User: Which surface of the target does this antibody Fv cover? The target is the molybdopterin synthase sulfur carrier subunit from Actinomycetota.

Target: MATLRLFASAREAAGCGSDTFPEKSVGALLDAAIGRYGTPFAEVLPTCRVWLNGEEADRETALQDSDEVAVLPPVSGGL

Starting design: VH: QVQLVESGPGRVKPSQTLSLTCTVSGDSISSSGSRWNWIRQPAGKELEWIGRILSNGRANYNPSLKSRVTISVDRSKNEFSLTLNSVTAADTAVYFCGRIDYIESKGYWGQGTLVTVSS VL: AIQMTQSPSTLSASVGDRVTITCRASQDIYGMLAWYQQKPGKAPKLLIYDADELLSGVPTRFSGSGSGTEFTLTISSLQPDDFASYYCQQELQSGTFGRGTKVEIK

Modelled complex:
């Protein structure tokens, strides 16, 4: 299982700060997350950077068990 | 009750390799969401992060130590280890191993082990 | 490398005081910041992760806030057990610690 970590507006939209997914690519994990969390998350996600293990990643990037995907919304400051 | 215990020699000669093992009990090192850390603290000084490893073997290191450090995981022994090459007196510190679990909202640290680098 | 500037380096306070400690990152770390407590001769204890998520068993008088580059740890009413050193740590790409804040009895 890969771990998904969610911050700021993505965390708020999902209703959790972390979760696990069995998907084997970043894109498949994010699509499954949209299905799990619904429309509020789907609307926030396009504004976010997506990182894998501390480095920016694209949807085609493969996942191994225990990998960490972070969804990083833009910072608005002051919150 | 999860416990982490550091083990290894308390003294290492300059220019040699420091090797430490963290033995994990009370849970599996293969736990999803867990990050396995090494940190150190010289006497009277600040905490210094050395690096962390995931159970899948992917690791990140402190850039200042990256050329000398390796962290590895042994799933069959339920332990992870630190290797630091070419040590000097500046590497004398208390070394701590730790686990952070973002799924369960938990953090565990060993008691630390003093490593002295001296002739 | 991401550098963490922590302030103040030392803080004198009395039991019951509200204590605020600040940490500033050299670049955007979003919300990927942890706070640790350490007493002399002891291992560090994680209090807060992801800027504002309190670990299980940590007293609710501890709270964290901030995002981007500026973060705070607040102790709403200082207790005798809270005299210790506090460290921030960024978790984005590496694990750089701030230099710490020692909270001392006034």
């Amino acid at each position: 299982m890969a771990t998904l970590r969610l911050f700021a507006s993505a965390r708020e939209a999902a209703g959790c700060g972390s979760d696990t997914f069995p998907e084997k690519s970043v894109g498949a994990l994010l699509d499954a997350a949209i299905g799990r969390y619904g429309t509020p998350f789907a609307e926030v996600l396009p504004t976010c950077r997506v990182w894998l293990n501390g480095e920016e990643a694209d949807r085609e990037t493969a996942l191994q068990d225990s990998d960490e995907v972070a969804v990083l919304p833009p910072v608005s400051g002051g919150l | 009750q999860v416990q982490l215990v550091e083990s290894g020699p308390g003294r290492v000669k300059p220019s040699q390799t420091l090797s430490l093992t963290c033995t994990v009990s009370g849970d599996s090192i293969s736990s999803s969401g867990s990050r396995w850390n090494w940190i150190r603290q010289p006497a009277g000084k600040e905490l210094e992060w050395i690096g962390r490893i995931l159970s899948n073997g992917r690791a990140n290191y402190n850039p200042s130590l990256k050329s000398r450090v390796t962290i590895s995981v042994d799933r069959s022994k339920n332990e992870f280890s630190l290797t630091l090459n070419s040590v000097t007196a500046a590497d004398t510190a208390v070394y701590f191993c730790g686990r952070i679990d973002y799924i369960e909202s938990k953090g565990y640290w060993g008691q630390g082990t003093l490593v002295t680098v001296s002739s | 490398a991401i550098q963490m500037t922590q302030s103040p380096s030392t803080l004198s306070a009395s039991v019951g005081d509200r204590v605020t400690i600040t940490c500033r990152a050299s670049q955007d770390i979003y919300g990927m910041l942890a706070w640790y407590q350490q007493k002399p001769g002891k291992a560090p204890k994680l209090l807060i992760y992801d800027a504002d998520e309190l670990l299980s068993g940590v007293p609710t008088r501890f709270s964290g806030s901030g995002s981007g580059t500026e973060f705070t740890l607040t102790i709403s009413s200082l207790q005798p057990d809270d005299f210790a050193s506090y460290y921030c740590q960024q978790e984005l790409q590496s694990g750089t610690f701030g230099r710490g804040t020692k909270v001392e009895i006034k």

Reply: It covers a face of strands and loops, plus Arg11 on a helix. The heavy chain meets the N-terminal strands and the stretch from Gln64 to Glu68, while the light chain meets Arg5, Phe7, Arg11, Trp51 and Leu72. Every structure and binding effect here is predicted by computation, not measured. H: and L: mark the antibody's heavy and light chains, each numbered sequentially; target residues have no prefix.

User: What happens with H: asparagine 60 to glutamine and L: tyrosine 30 to valine?

Reply: This variant ranks higher and becomes the best design so far. H:Gln60 hydrogen-bonds to the backbone of Asn53, which the asparagine only grazed. L:Tyr30 packed on Leu72, whereas valine also nestles against Phe7 and Val75, suggesting that a compact hydrophobic group suits this patch.

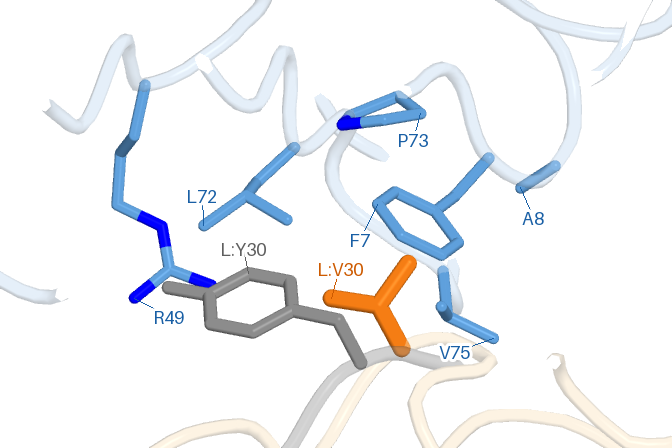
L: tyrosine 30 to valine near Phe7, Leu72 and Val75, with the old side chain gray, the new one orange and target residues blue. Only one of the repeated predictions is pictured each time, with dashes for its possible hydrogen bonds; the discussion ignores those that don't recur across predictions.

User: And H: asparagine 56 to glycine with H: glutamine 60 to tyrosine?

Reply: The pair ranks lower. Glycine keeps a hydrogen bond to the Asp65 backbone but loses the one to Asp67, along with packing on Ser66. H:Tyr60 still hydrogen-bonds to Asn53, so the missing asparagine side chain may be the cost.

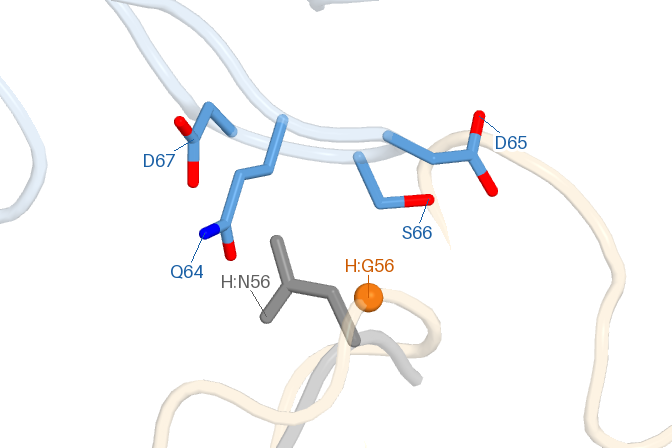
H: asparagine 56 to glycine beside Asp65, Ser66 and Asp67.

User: What about H: arginine 35 to phenylalanine and L: glycine 31 to serine?

Reply: Together they are predicted to destabilize the complex greatly. Phenylalanine still lies against Glu68 but cannot replace the arginine's salt bridge, and H:Arg52 picking one up apparently does not compensate. L:Ser31 only brushes Phe7 and Ala8.

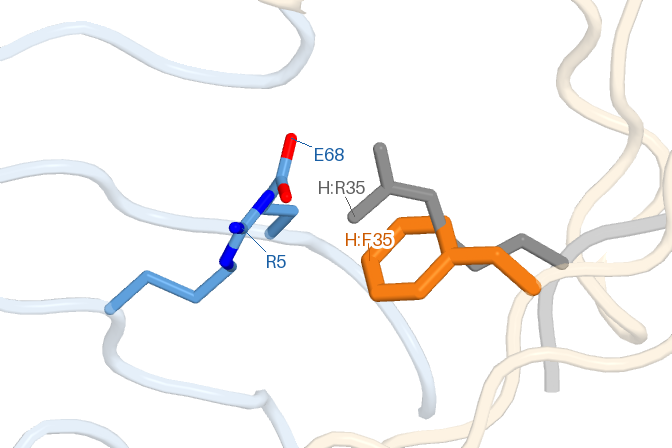
H: arginine 35 to phenylalanine with Arg5 and Glu68.

User: How do H: asparagine 56 to aspartate and L: aspartate 28 to leucine fare?

Reply: They rank far lower. H:Asp56 loses the hydrogen bonds to Asp65 and Asp67, probably because it has no side-chain donor and brings negative charge to an acidic loop. L:Leu28, like the aspartate it replaces, makes only glancing contact.

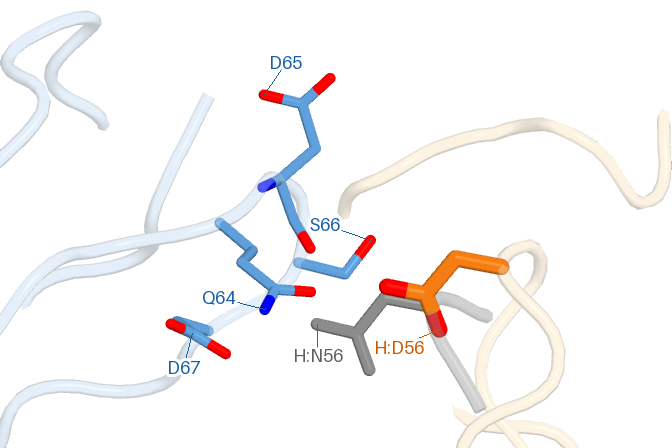
H: asparagine 56 to aspartate beside the stretch from Gln64 to Asp67.

User: Take L: valine 30 to asparagine with L: leucine 92 to tyrosine.

Reply: That variant ranks lower. Polar L:Asn30 merely skims Phe7, Leu72 and Val75, where valine packed. L:Tyr92 stays on Trp51 and adds a hydrogen bond to Arg49, but neighboring L:Gln93 loses its packing on Trp51.

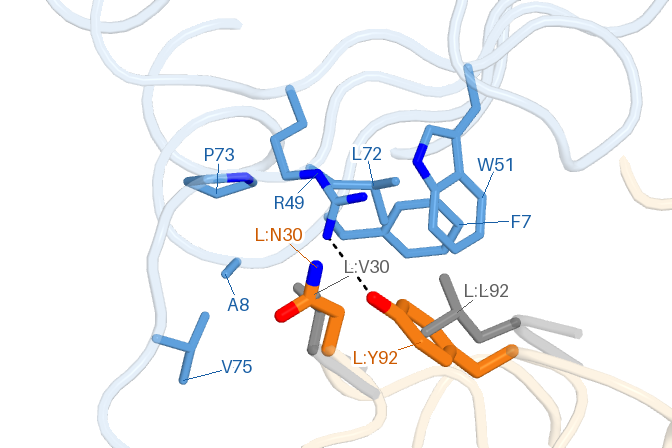
L: valine 30 to asparagine and L: leucine 92 to tyrosine near Phe7, Trp51 and Leu72.

User: And L: valine 30 to tyrosine with L: leucine 92 to phenylalanine?

Reply: This also ranks lower. The restored tyrosine packs on Leu72 and hydrogen-bonds to Arg49, but gives up Phe7 and Val75. L:Phe92 rests on Trp51 as leucine did, so poorer coverage at L:30 is the likelier explanation.

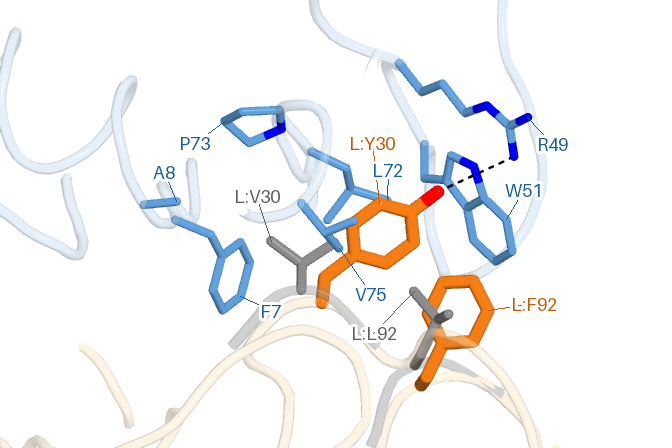
L: valine 30 to tyrosine and L: leucine 92 to phenylalanine near Arg49, Trp51 and Leu72.

User: What do L: aspartate 52 to leucine and L: glutamate 53 to arginine do?

Reply: A large destabilization of the complex is predicted. Both original residues formed salt bridges with Arg11. L:Leu52 now has no lasting contact, and L:Arg53 sets a positive charge against Arg11, presumably repelling it, although L:Asp50 gains a bridge there.

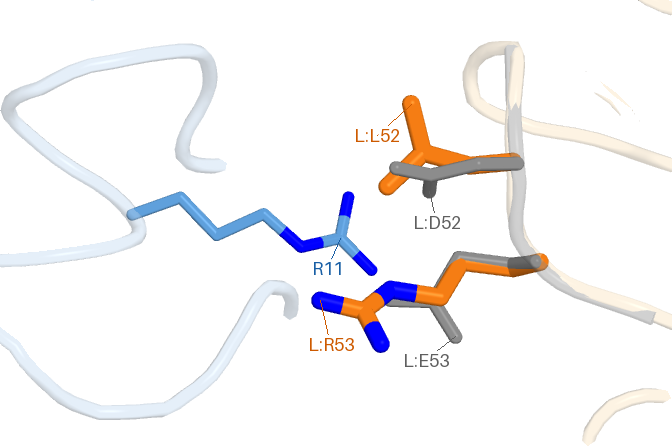
L: aspartate 52 to leucine and L: glutamate 53 to arginine around Arg11.

User: How about L: aspartate 28 to threonine and L: aspartate 50 to isoleucine?

Reply: The variant ranks far lower, and the prediction settles on no reliable arrangement of the complex. L:Asp28 only grazed Val75, whereas L:Asp50 paired with Arg5 and packed on Phe7. That makes the uncharged, branched isoleucine the stronger suspect.

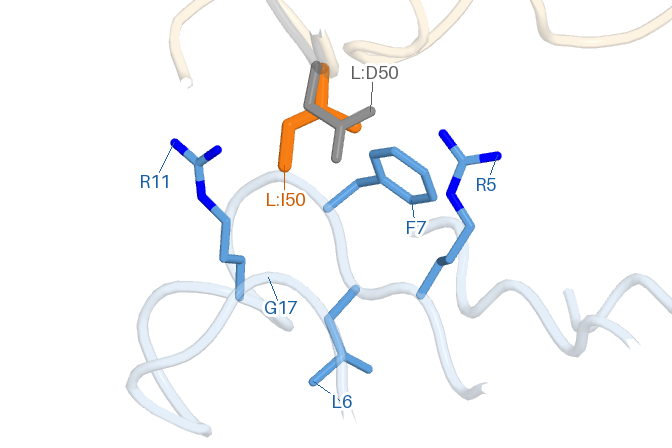
L: aspartate 50 to isoleucine near Arg5, Phe7 and Arg11.

User: And H: serine 31 to asparagine with H: glutamine 60 to asparagine?

Reply: The ranking is essentially unchanged, so the best design so far stands. H:Asn31 just reaches Ser66, and H:Asn60 keeps the hydrogen bond to the Asn53 backbone. Either amide seems to serve, hinting that the earlier gain owed more to L:Val30.

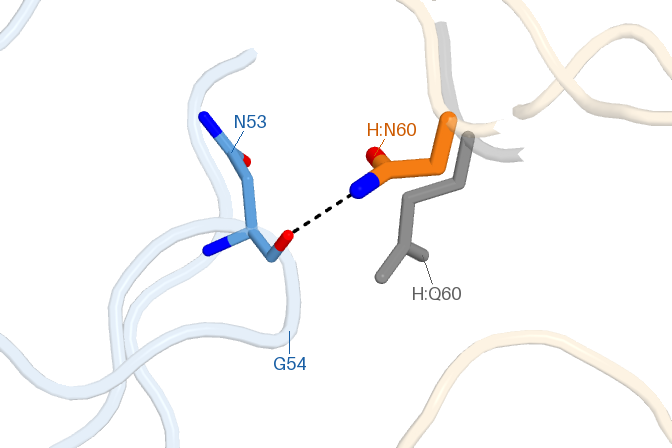
H: glutamine 60 to asparagine beside Asn53 and Gly54.

User: What follows from H: arginine 35 to asparagine and H: arginine 52 to phenylalanine?

Reply: It ranks far lower, with no trustworthy placement on the target. H:Arg35 formed the salt bridge with Glu68. H:Arg52 had no stable contact, but it supplied that bridge when H:35 was phenylalanine, so removing both plausibly leaves Glu68 without a partner.

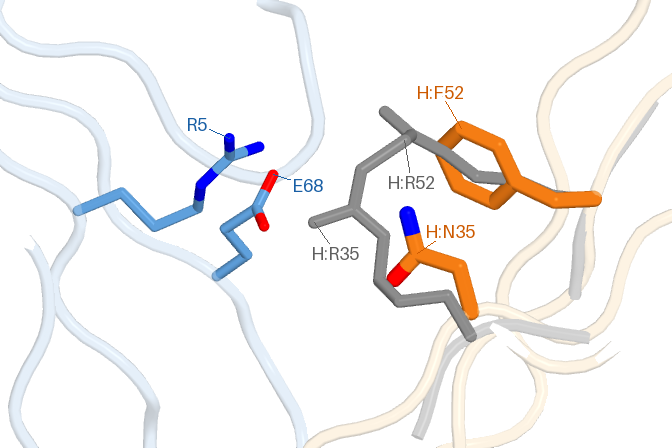
H: arginine 35 to asparagine and H: arginine 52 to phenylalanine, laid onto the earlier design's pose, with Arg5 and Glu68.

User: Consider H: serine 34 to alanine, L: glutamate 53 to leucine and L: serine 94 to glycine.

Reply: These are predicted to stabilize the complex, giving a new best design so far. L:Leu53 trades a salt bridge for packing on Arg11, which still has L:Asp52 as a partner. Elsewhere, the L:Asp50 backbone hydrogen-bonds to Arg11, L:Asp28 bonds to the Val75 backbone, and L:Glu91 pairs with Arg5. H:34 and L:94 make no persistent contact before or after, and no single substitution can be credited.

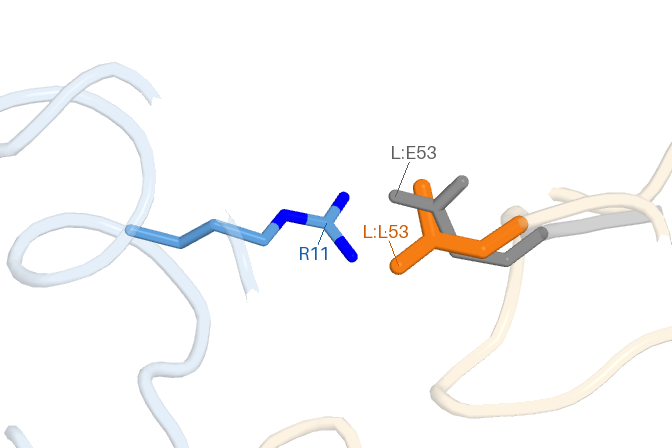
L: glutamate 53 to leucine beside Arg11.

User: What about H: isoleucine 103 to glutamine and L: valine 30 to leucine?

Reply: They rank lower. H:Ile103, in CDR-H3, lay across Thr3, Ser18, Asp19 and Thr20; glutamine exchanges that packing for hydrogen bonds to Ser18 and the Asp19 backbone. L:Leu30 keeps Leu72 and reaches Ala8, Pro73 and Val75, but leaves Phe7. Either loss could matter.

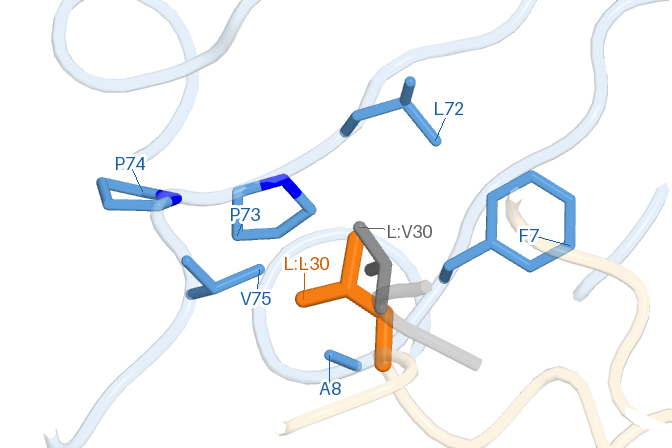
L: valine 30 to leucine among Phe7, Ala8, Leu72 and Val75.

User: And H: serine 32 to leucine with L: aspartate 50 to glycine?

Reply: The prediction is a destabilized complex. L:Gly50 retains the backbone hydrogen bond to Arg11 but loses the Arg5 salt bridge and Phe7 packing. H:Leu32 swaps a backbone hydrogen bond to Ser66 for packing on Met1 and Thr20, apparently too little to make up for it.

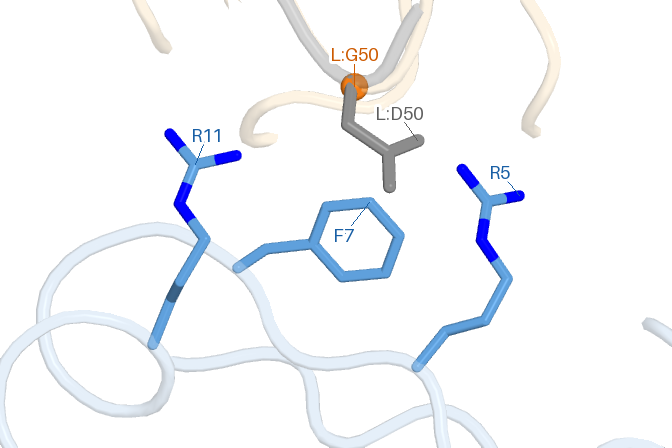
L: aspartate 50 to glycine with Arg5, Phe7 and Arg11.

User: How does L: aspartate 50 to glutamate do with L: leucine 92 to phenylalanine?

Reply: It ranks about the same and is not carried forward. Glutamate preserves the aspartate's contacts and adds a salt bridge to Arg11, while L:Phe92 keeps Trp51 but loses Leu72. The effects may cancel, but either acid appears workable at L:50.

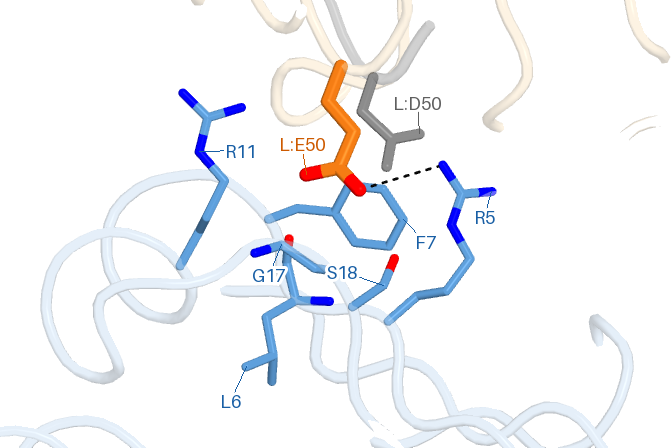
L: aspartate 50 to glutamate near Arg5, Phe7 and Arg11.

User: What of H: tyrosine 102 to alanine and L: leucine 53 to tryptophan?

Reply: This variant ranks much lower. H:Tyr102 packed on Arg5, as aromatic rings often do with arginine; alanine offers only a backbone hydrogen bond to Ser18. L:Trp53 fails to hold the leucine's contact with Arg11. Both arginines lose a packing partner, and L:Tyr49 engaging Arg5 seems a poor replacement.

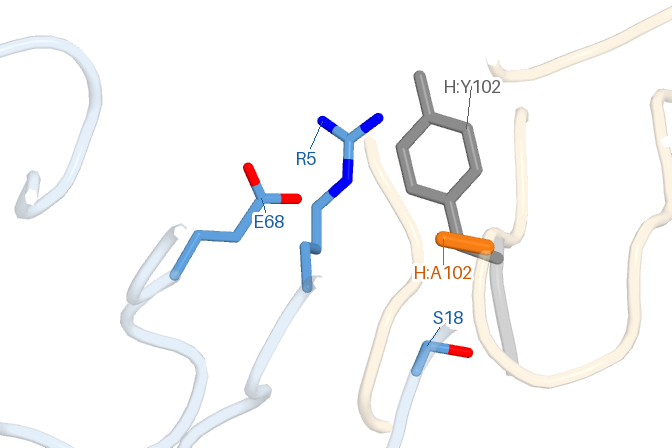
H: tyrosine 102 to alanine with Arg5, Ser18 and Glu68.

User: And H: isoleucine 103 to lysine with L: leucine 92 to methionine?

Reply: Lower is where this pair ranks. Of the isoleucine's packing partners, lysine keeps only Thr20, and L:Met92 holds Trp51 without Leu72. As with glutamine, a flexible, polar side chain at H:103 seems to cover these strands poorly.

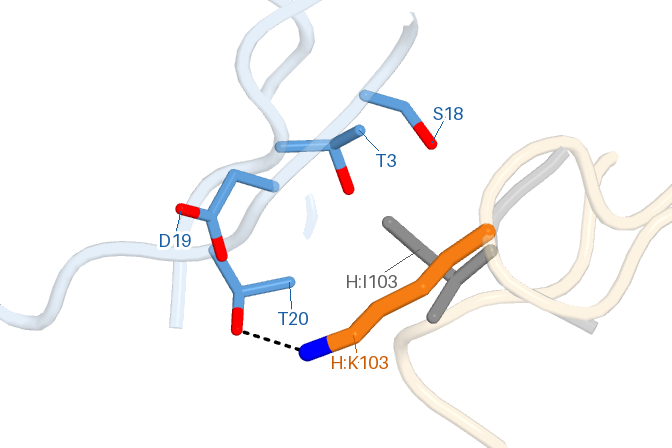
H: isoleucine 103 to lysine beside Thr3, Ser18, Asp19 and Thr20.

User: What happens with H: serine 32 to glutamate and L: tyrosine 49 to phenylalanine?

Reply: They are predicted to stabilize the complex, and this becomes the best design so far. In place of the backbone hydrogen bond to Ser66, H:Glu32 packs on Met1 and hydrogen-bonds to its backbone. Framework position L:49 has no steady target contact with either residue. The H:Gln60 hydrogen bond and L:Glu91 salt bridge disappear, so contacts only partly explain the gain.

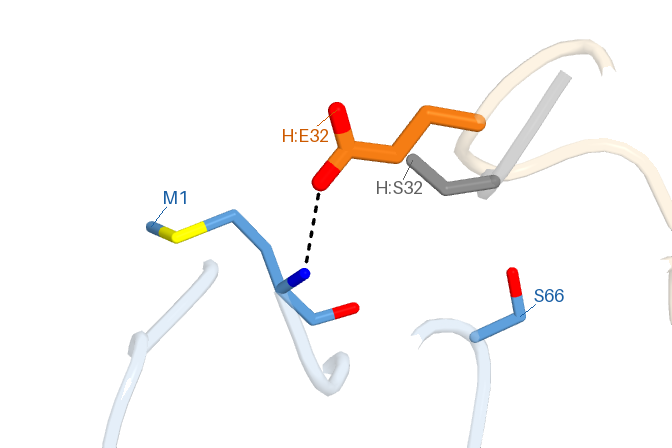
H: serine 32 to glutamate with Met1 and Ser66.

User: Which design is best overall, and what does this target want from a binder?

Reply: That last variant is best, ranking far higher than the start with a confidently predicted interface. It carries H:Glu32, H:Ala34, H:Gln60, L:Val30, L:Phe49, L:Leu53 and L:Gly94.

Final design: VH: QVQLVESGPGRVKPSQTLSLTCTVSGDSISSEGARWNWIRQPAGKELEWIGRILSNGRAQYNPSLKSRVTISVDRSKNEFSLTLNSVTAADTAVYFCGRIDYIESKGYWGQGTLVTVSS VL: AIQMTQSPSTLSASVGDRVTITCRASQDIVGMLAWYQQKPGKAPKLLIFDADLLLSGVPTRFSGSGSGTEFTLTISSLQPDDFASYYCQQELQGGTFGRGTKVEIK

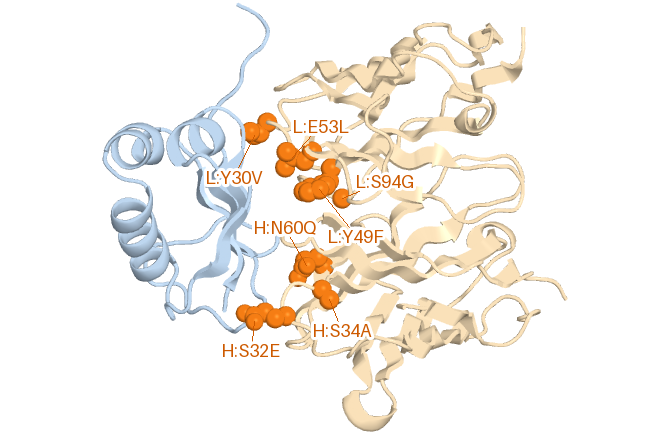
The whole final complex, with the target pale blue, the binder pale orange and side chains that differ from the start as orange spheres.

Reply: Most substitutions came in groups, so individual roles are inferred. The predictions favor complementary charges: H:Arg35 against Glu68, an acid at L:50 against Arg5, and L:Asp52 against Arg11. The acidic loop around Asp67 suits the neutral hydrogen-bond donor H:Asn56 and keeps its salt bridge with H:Arg58.

Packing supplies the rest, with an aromatic H:Tyr102 on Arg5, a branched H:Ile103 across the strands, a compact L:Val30 between Phe7 and Leu72, and L:Leu92 on Trp51. Glutamate at H:32 and leucine at L:53 also fit. The predictions argue against an acid at H:56, a positive charge facing Arg11, removing the charge at H:35 or L:50, and polar or bulkier replacements at L:30.